# A nanobody on the helical face of RPR_04990

The surface covered by the nanobody was a mostly helical patch of the UPF0235 protein RPR_04990 from Rickettsia peacockii. A helix near the target's C-terminus presented a tryptophan and neighboring tyrosines, while adjoining segments supplied a more polar rim.

Target sequence: MDKFYNYNSSSHQALLSFKVKPNSKQNLISNFVIINNIPYLKLSIKAIPEQGKANEEIINYLAKEWKLSRSNIEIIKGHTHSLKTILIKNINEDYLNWIINSYIK

Starting nanobody: EVQLVESGGGLVQPGRSLTLSCAASGFTSDPLAEGWYRQAPGKQRELVAAIIIGRTFYIDSVRGRFTISRDNAKNSIYLQMNSLRPEDTALYYCARHEGGGSDSDQLLYWGQGTQVTVSS

Folding the sequences together gives this model.
Amino acid sequence: MDKFYNYNSSSHQALLSFKVKPNSKQNLISNFVIINNIPYLKLSIKAIPEQGKANEEIINYLAKEWKLSRSNIEIIKGHTHSLKTILIKNINEDYLNWIINSYIK
Amino acid sequence: EVQLVESGGGLVQPGRSLTLSCAASGFTSDPLAEGWYRQAPGKQRELVAAIIIGRTFYIDSVRGRFTISRDNAKNSIYLQMNSLRPEDTALYYCARHEGGGSDSDQLLYWGQGTQVTVSS
């Protein structure tokens, strides 16, 4: 099974790869796609592709969907690209693993 | 004070069914996630099925055969295991995540386990 994230057990932080489609009918995490041997979790976002609005909605959606504090979610790469790297701080690895596996059918 | 108690394990023939139960007590908030792990002798413990913030997960080997469910009134989860196979033989553990979005608030609690043995 391809691994969607890198987890640092010393800092309790995770890096996740997303492929974002803005201007969608709904906010939705669906499944993953492999790009250059890296699994990306597909994420539809309603916000228009104006960089700041889509990025803010991504953070709000993930916080709500995964019951995380917004201050613990940061886009660290791909601010203007559909392929984004997102840092999640202060997350238990087993909890994250349960979340990620819920998107694998 | 907090406790998870599994029940329902046993010895059954292949093709038969069992229902595992996990009763939670002493917890003061709703869980973030609840689920079942299993560990066969000499194997690593593996997550089998879970309810995570309203979503369900199953490993491929049990999908279509096992069903996880929750009874909120009884603060309990269940694992309905149908069409049991010898490779399902394991000690089954209930697990529960509590708390909010920080690592210190996402506590993992375990039950003591219930044995399921599938043998002819």

Target W98 lay among binder A33, Y37, L47, A50, I52, A95 and H97, drawn from the framework and the three binding loops (CDRs). Numbering is sequential along each chain and follows no antibody scheme. All structures and binding effects were computed, and no binder was made or assayed. Each variant was built from and compared with the parent sequence, the best design at that point.

## Around the central tryptophan

The variant E34L/R55V was predicted to bind more weakly. In the parent sequence, binder R55 had hydrogen-bonded to target S102 and rested against target Y103, whereas binder E34 only grazed target W98. Valine cannot form such side-chain bonds, a plausible cost, but the variant could not be placed reliably and neither mutation was tried alone.

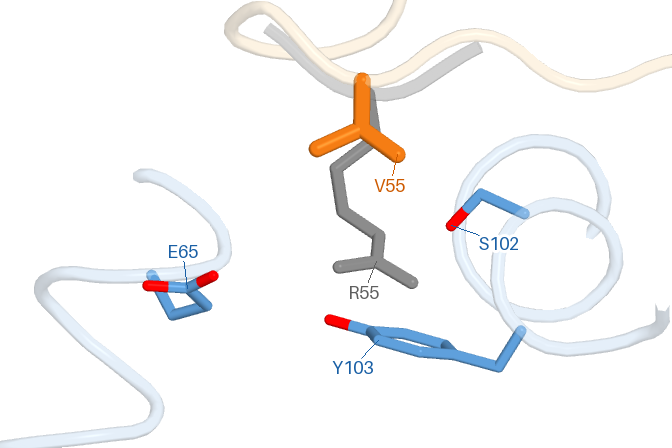
R55V laid onto the parent's pose, with the old side chain gray, the new one orange, and target E65, S102 and Y103 blue. Each close-up shows one of several predicted models, with close polar atoms joined by dashes; only those that persist from model to model count as bonds in the text.

H97Y, in CDR3, ranked about the same as the parent sequence. The histidine had contacted target D94, Y95 and W98. Tyrosine lay against target N92 and Y95 instead, and binder A95 lost touch with target W98, suggesting an exchange of contacts with no net gain.

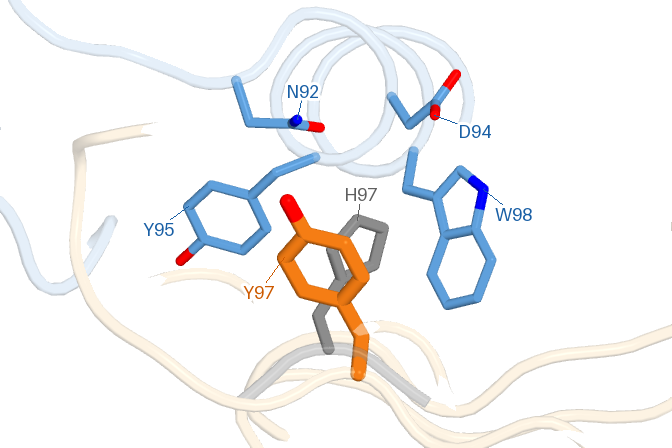
H97Y beside target N92, D94, Y95 and W98.

Predicted binding was also little changed by A95F, at the base of CDR3. Phenylalanine met target W98 as alanine had, but binder L47 and A50 lost that tryptophan, and binder H97 lost target D94. The larger ring appeared to displace as much packing as it supplied.

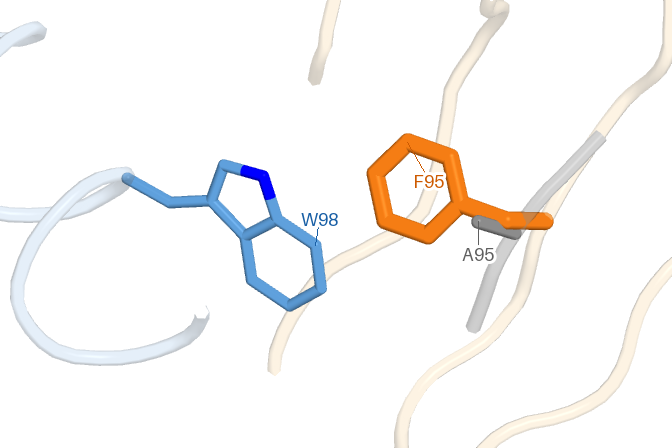
A95F beside target W98.

## The flanks of the C-terminal helix

F57N, in CDR2, was predicted to weaken binding. The phenyl ring had covered target N101 and S102, and with asparagine no dependable binding geometry emerged. A small polar amide was probably a poor substitute for that broad nonpolar surface.

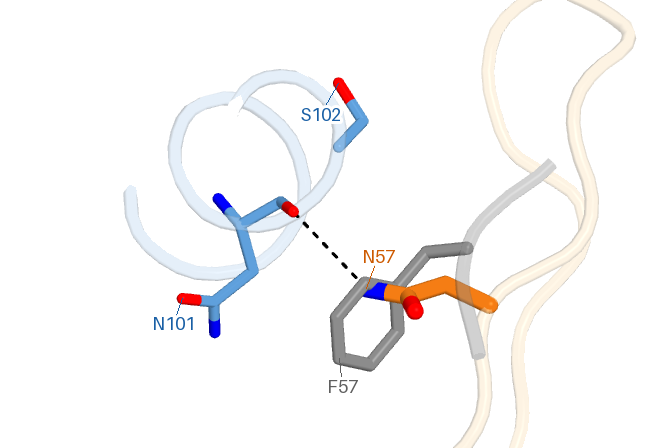
F57N near target N101 and S102.

The CDR1 mutation L32W was predicted to destabilize the complex. Leucine had fitted against target K67 and Y95. An indole ring may have been too bulky for this space, although the variant's placement was too uncertain to show a clash.

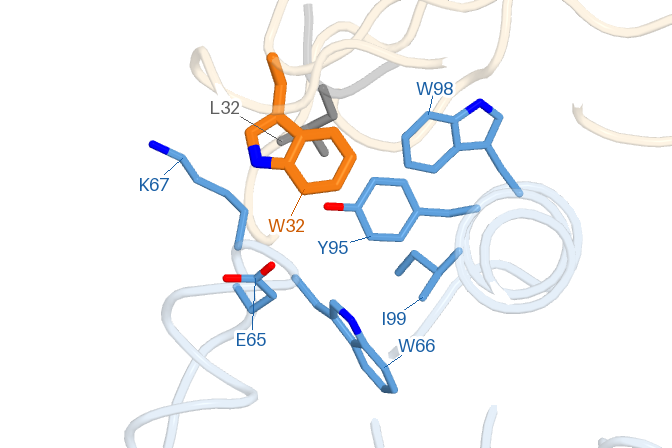
L32W among target W66, K67, Y95, W98 and I99.

A33F/G100A ranked worse. Binder A33 in CDR1 had sat directly against target W98, while G100 in CDR3 only brushed target K67. Crowding of the tryptophan or a loss of loop flexibility could have been responsible, and the pair gave no reliable structure to distinguish them.

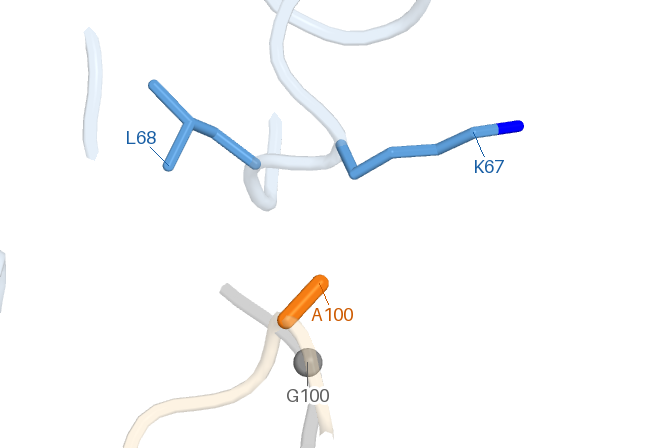
G100A laid onto the parent's pose, near target K67 and L68.

With I52R/L108T, the nanobody was predicted to bind more weakly. Binder I52 in CDR2 had made hydrophobic contact with target W98 and I99, and L108 in CDR3 had scarcely reached target D94. A charge in that nonpolar spot was a likely liability, but the mutations were not separated and the new contacts remained uncertain.

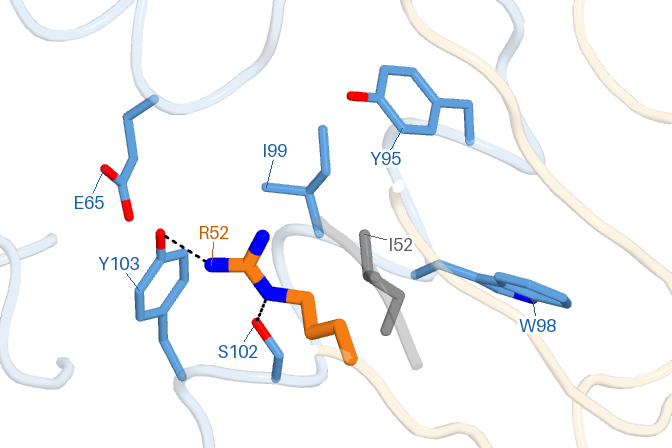
I52R among target Y95, W98, I99, S102 and Y103.

F57L/G101L left the ranking essentially unchanged. Binder L57 retained target N101 but gave up target S102, and the backbone hydrogen bond from CDR3 residue 101 to target N72 disappeared. In this combination, a smaller hydrophobic group seemed adequate at position 57, and the hydrogen bond seemed dispensable.

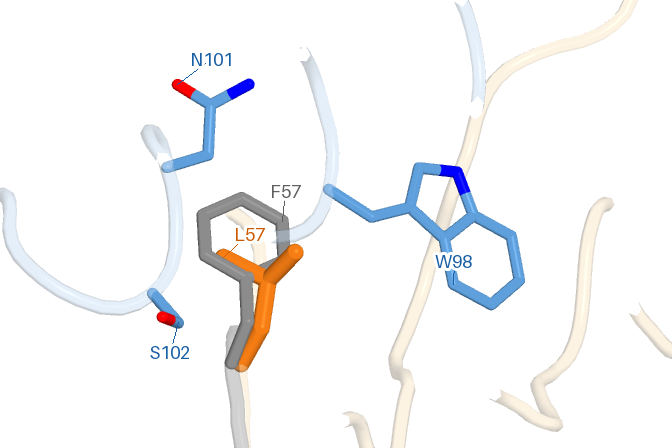
F57L beside target W98, N101 and S102.

L32P was predicted to bind about as tightly as the parent sequence. Proline kept target Y95 but, like binder I53, lost target K67. Meanwhile binder A33 reached target Y95 and I53 reached target E65, which may have compensated. This position apparently accommodated a compact residue more readily than a bulky one.

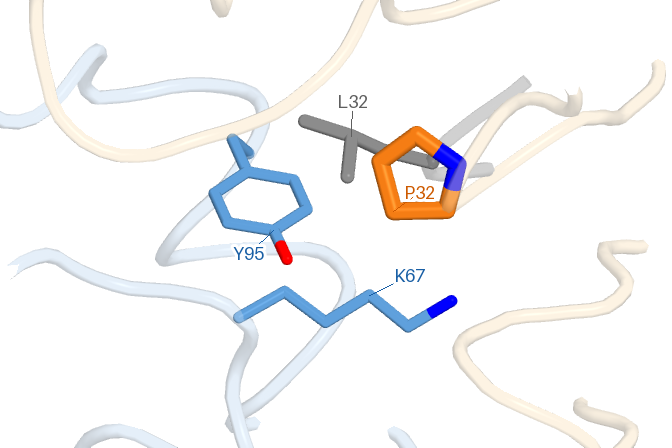
L32P beside target K67 and Y95.

## CDR2 and the polar rim

Shortening a CDR2 side chain through I53V had no clear effect on predicted binding. Isoleucine had lain against target W66, K67 and Y95, whereas valine only skimmed target E65 and Y95. The lost packing seemed to contribute little, and the starting nanobody remained the parent sequence.

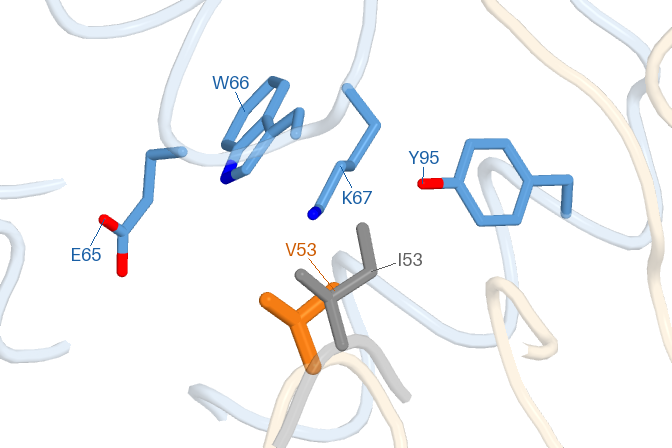
I53V near target E65, W66, K67 and Y95.

R55K was predicted to bind far more tightly and became the parent sequence. Lysine kept the hydrogen bond to the backbone of target S102, but lost arginine's bond to that serine's side chain and its contact with target Y103. Elsewhere, binder L32 gained target W66 and I99, and binder I53 exchanged target W66 for E65. Binder I52 lost target I99, and binder Y37 lost its hydrogen bond to target W98. A slimmer cation may have let the loops settle differently, but these mixed changes did not explain so large a gain.

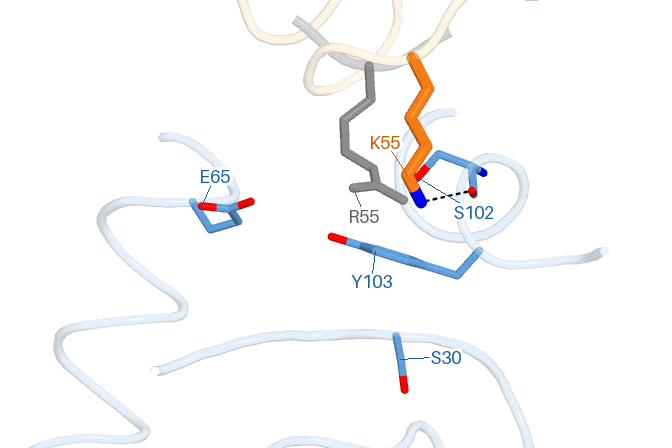
R55K with target S30, E65, S102 and Y103.

I52V/D105P was predicted to stabilize the complex, and both mutations were carried forward. Binder residue 52 kept target W98 while trading target S102 for I99. In CDR3, D105 had lacked a steady partner, but proline nestled against target H12, N90, I91 and N92.

The nanobody also shifted, restoring the hydrogen bond from its Y37 to target W98 and moving its I53 from target E65 to W66 and K67, while its L32 left target W66 and I99. Proline may have added contact surface and stiffened the loop, although the credit could not be divided between the mutations.

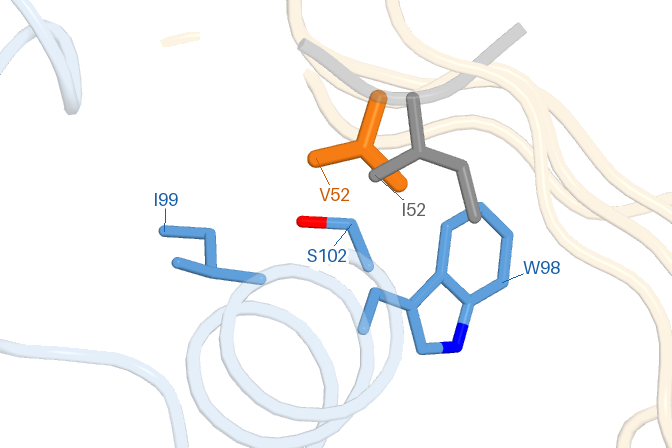
I52V beside target W98, I99 and S102.

A50S/S102M ranked far worse than this new parent sequence. Binder S50 still contacted target W98, and binder M102 preserved the CDR3 backbone hydrogen bonds that serine had been making to target N72 and N90. Binder A33 gained target Y95, and F57 lost the target's own S102. Such modest changes left the drop unexplained, though a hydroxyl buried beside the tryptophan or a methionine on the polar rim could have been costly.

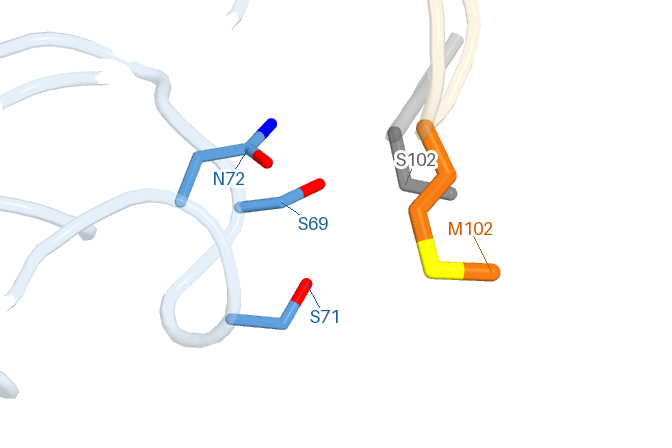
Binder S102M near target S69, S71 and N72.

F57Q was predicted to weaken binding. Phenylalanine had by now spanned target W98, N101 and S102. Glutamine replaced that packing with a hydrogen bond to the backbone of target W98, while binder A33 gained target Y95. Together with the asparagine and leucine variants, this suggested that nonpolar coverage mattered more here than an added polar bond.

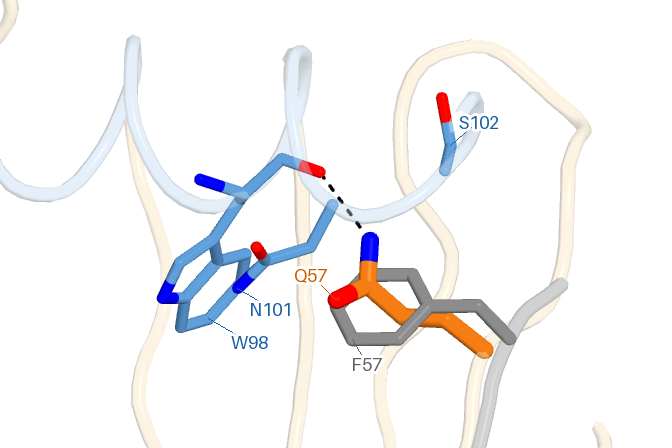
F57Q beside target W98, N101 and S102.

## CDR3 and the edges of the patch

The CDR3 pair S102R/D103P was predicted to destabilize the complex severely. Binder residue 102 lost its backbone hydrogen bonds to target N72 and N90 and found no lasting partner, and binder Q106 lost target I91. Residue 103 remained in marginal contact with target N90. Either the long arginine or the restrictive proline may have bent the loop away from the rim.

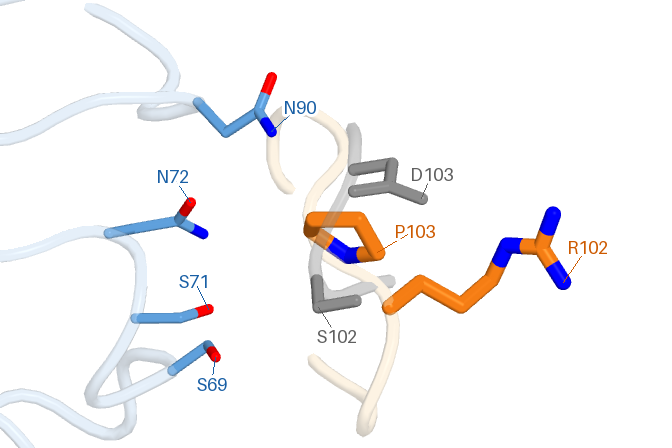
Binder S102R/D103P with target S69, S71, N72 and N90.

Much weaker binding was predicted for S104H/P105W. Histidine, like serine, hardly met target N90. Tryptophan kept proline's contacts with target H12 and N92 but not those with N90 and I91, and binder S102 lost its backbone hydrogen bonds to target N72 and N90. This fitted the idea that proline supported the loop's shape, although the histidine could have contributed.

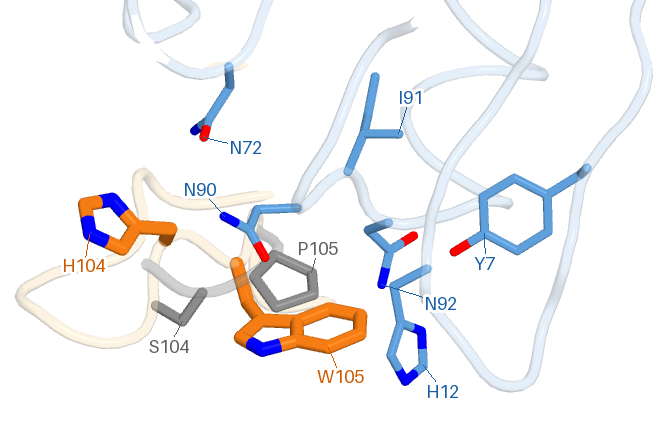
S104H/P105W with target H12, N72, N90, I91 and N92.

H97F was predicted to strengthen binding and joined the parent sequence. Phenylalanine retained histidine's contacts with target D94, Y95 and W98 and added N92. Binder I53 moved from target K67 to I99 and Y103, and binder K55 replaced F57 in lying against target S102. A nonpolar ring plausibly suited these aromatic neighbors. Tyrosine had brought no gain, perhaps because of its hydroxyl, but it had been tried in a different parent sequence.

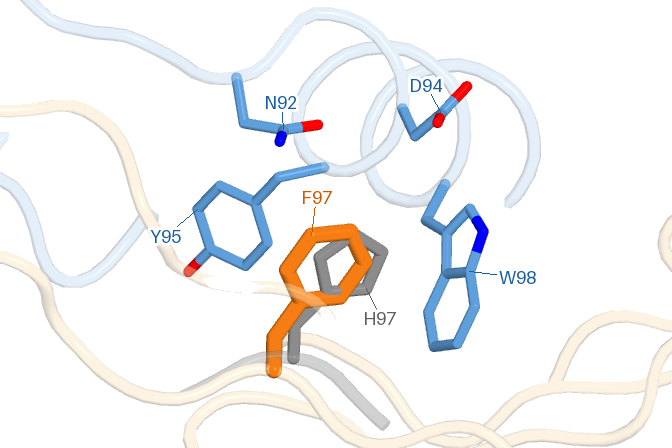
H97F beside target N92, D94, Y95 and W98.

I53P ranked level with the parent sequence and was not retained. Proline kept target W66 and exchanged target I99 and Y103 for K67, while binder F57 regained target S102. As with valine, the exact contacts at this CDR2 position seemed to matter little.

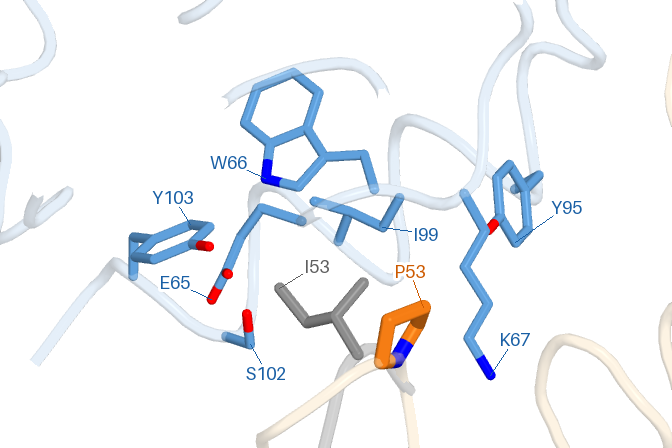
I53P among target W66, K67, I99 and Y103.

S104T made no appreciable difference to predicted binding and was also left behind. Serine and threonine each only grazed target N90, so the extra methyl group presumably had little to engage or disturb.

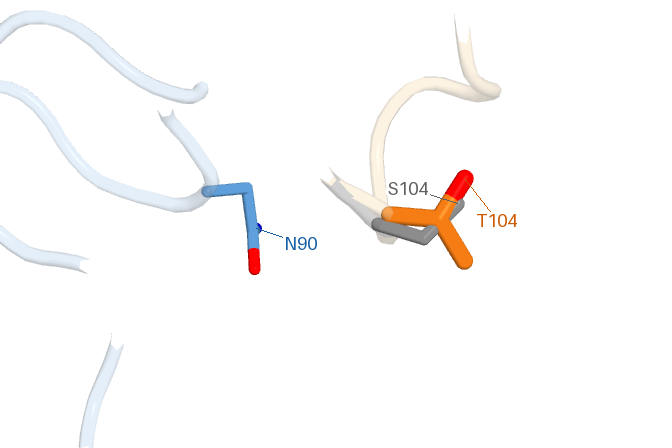
S104T near target N90.

## The interface as a whole

The best design carried I52V/R55K/H97F/D105P. It ranked far better than the starting nanobody, and its interface was predicted with confidence.

Final sequence: EVQLVESGGGLVQPGRSLTLSCAASGFTSDPLAEGWYRQAPGKQRELVAAIVIGKTFYIDSVRGRFTISRDNAKNSIYLQMNSLRPEDTALYYCARFEGGGSDSPQLLYWGQGTQVTVSS

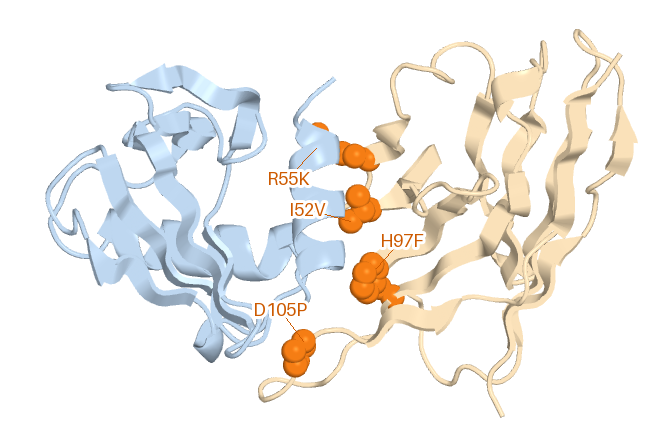
The whole final complex, with the target pale blue, the binder pale orange and the side chains that differ from the start as orange spheres.

The predictions favored a largely nonpolar enclosure for target W98, formed by binder A33, Y37, L47, A50, V52, A95 and F97, with Y37 adding a hydrogen bond. They preferred phenylalanine to histidine at binder position 97, lysine to arginine at 55, and a hydrophobic side chain to an amide at 57. Along the rim, they favored a CDR3 in which S102 offered its backbone to target N72 and N90, while P105 and Q106 lay against target I91 and N92. Binder position 53 tolerated smaller nonpolar residues, and 104 accepted threonine.

The clearest things to avoid in the binder were tryptophan at 32 and amides at 57. Paired mutations also argued, less specifically, against bulk at 33 or 105, polarity at 50, charge at 52, valine at 55, and long side chains at 102.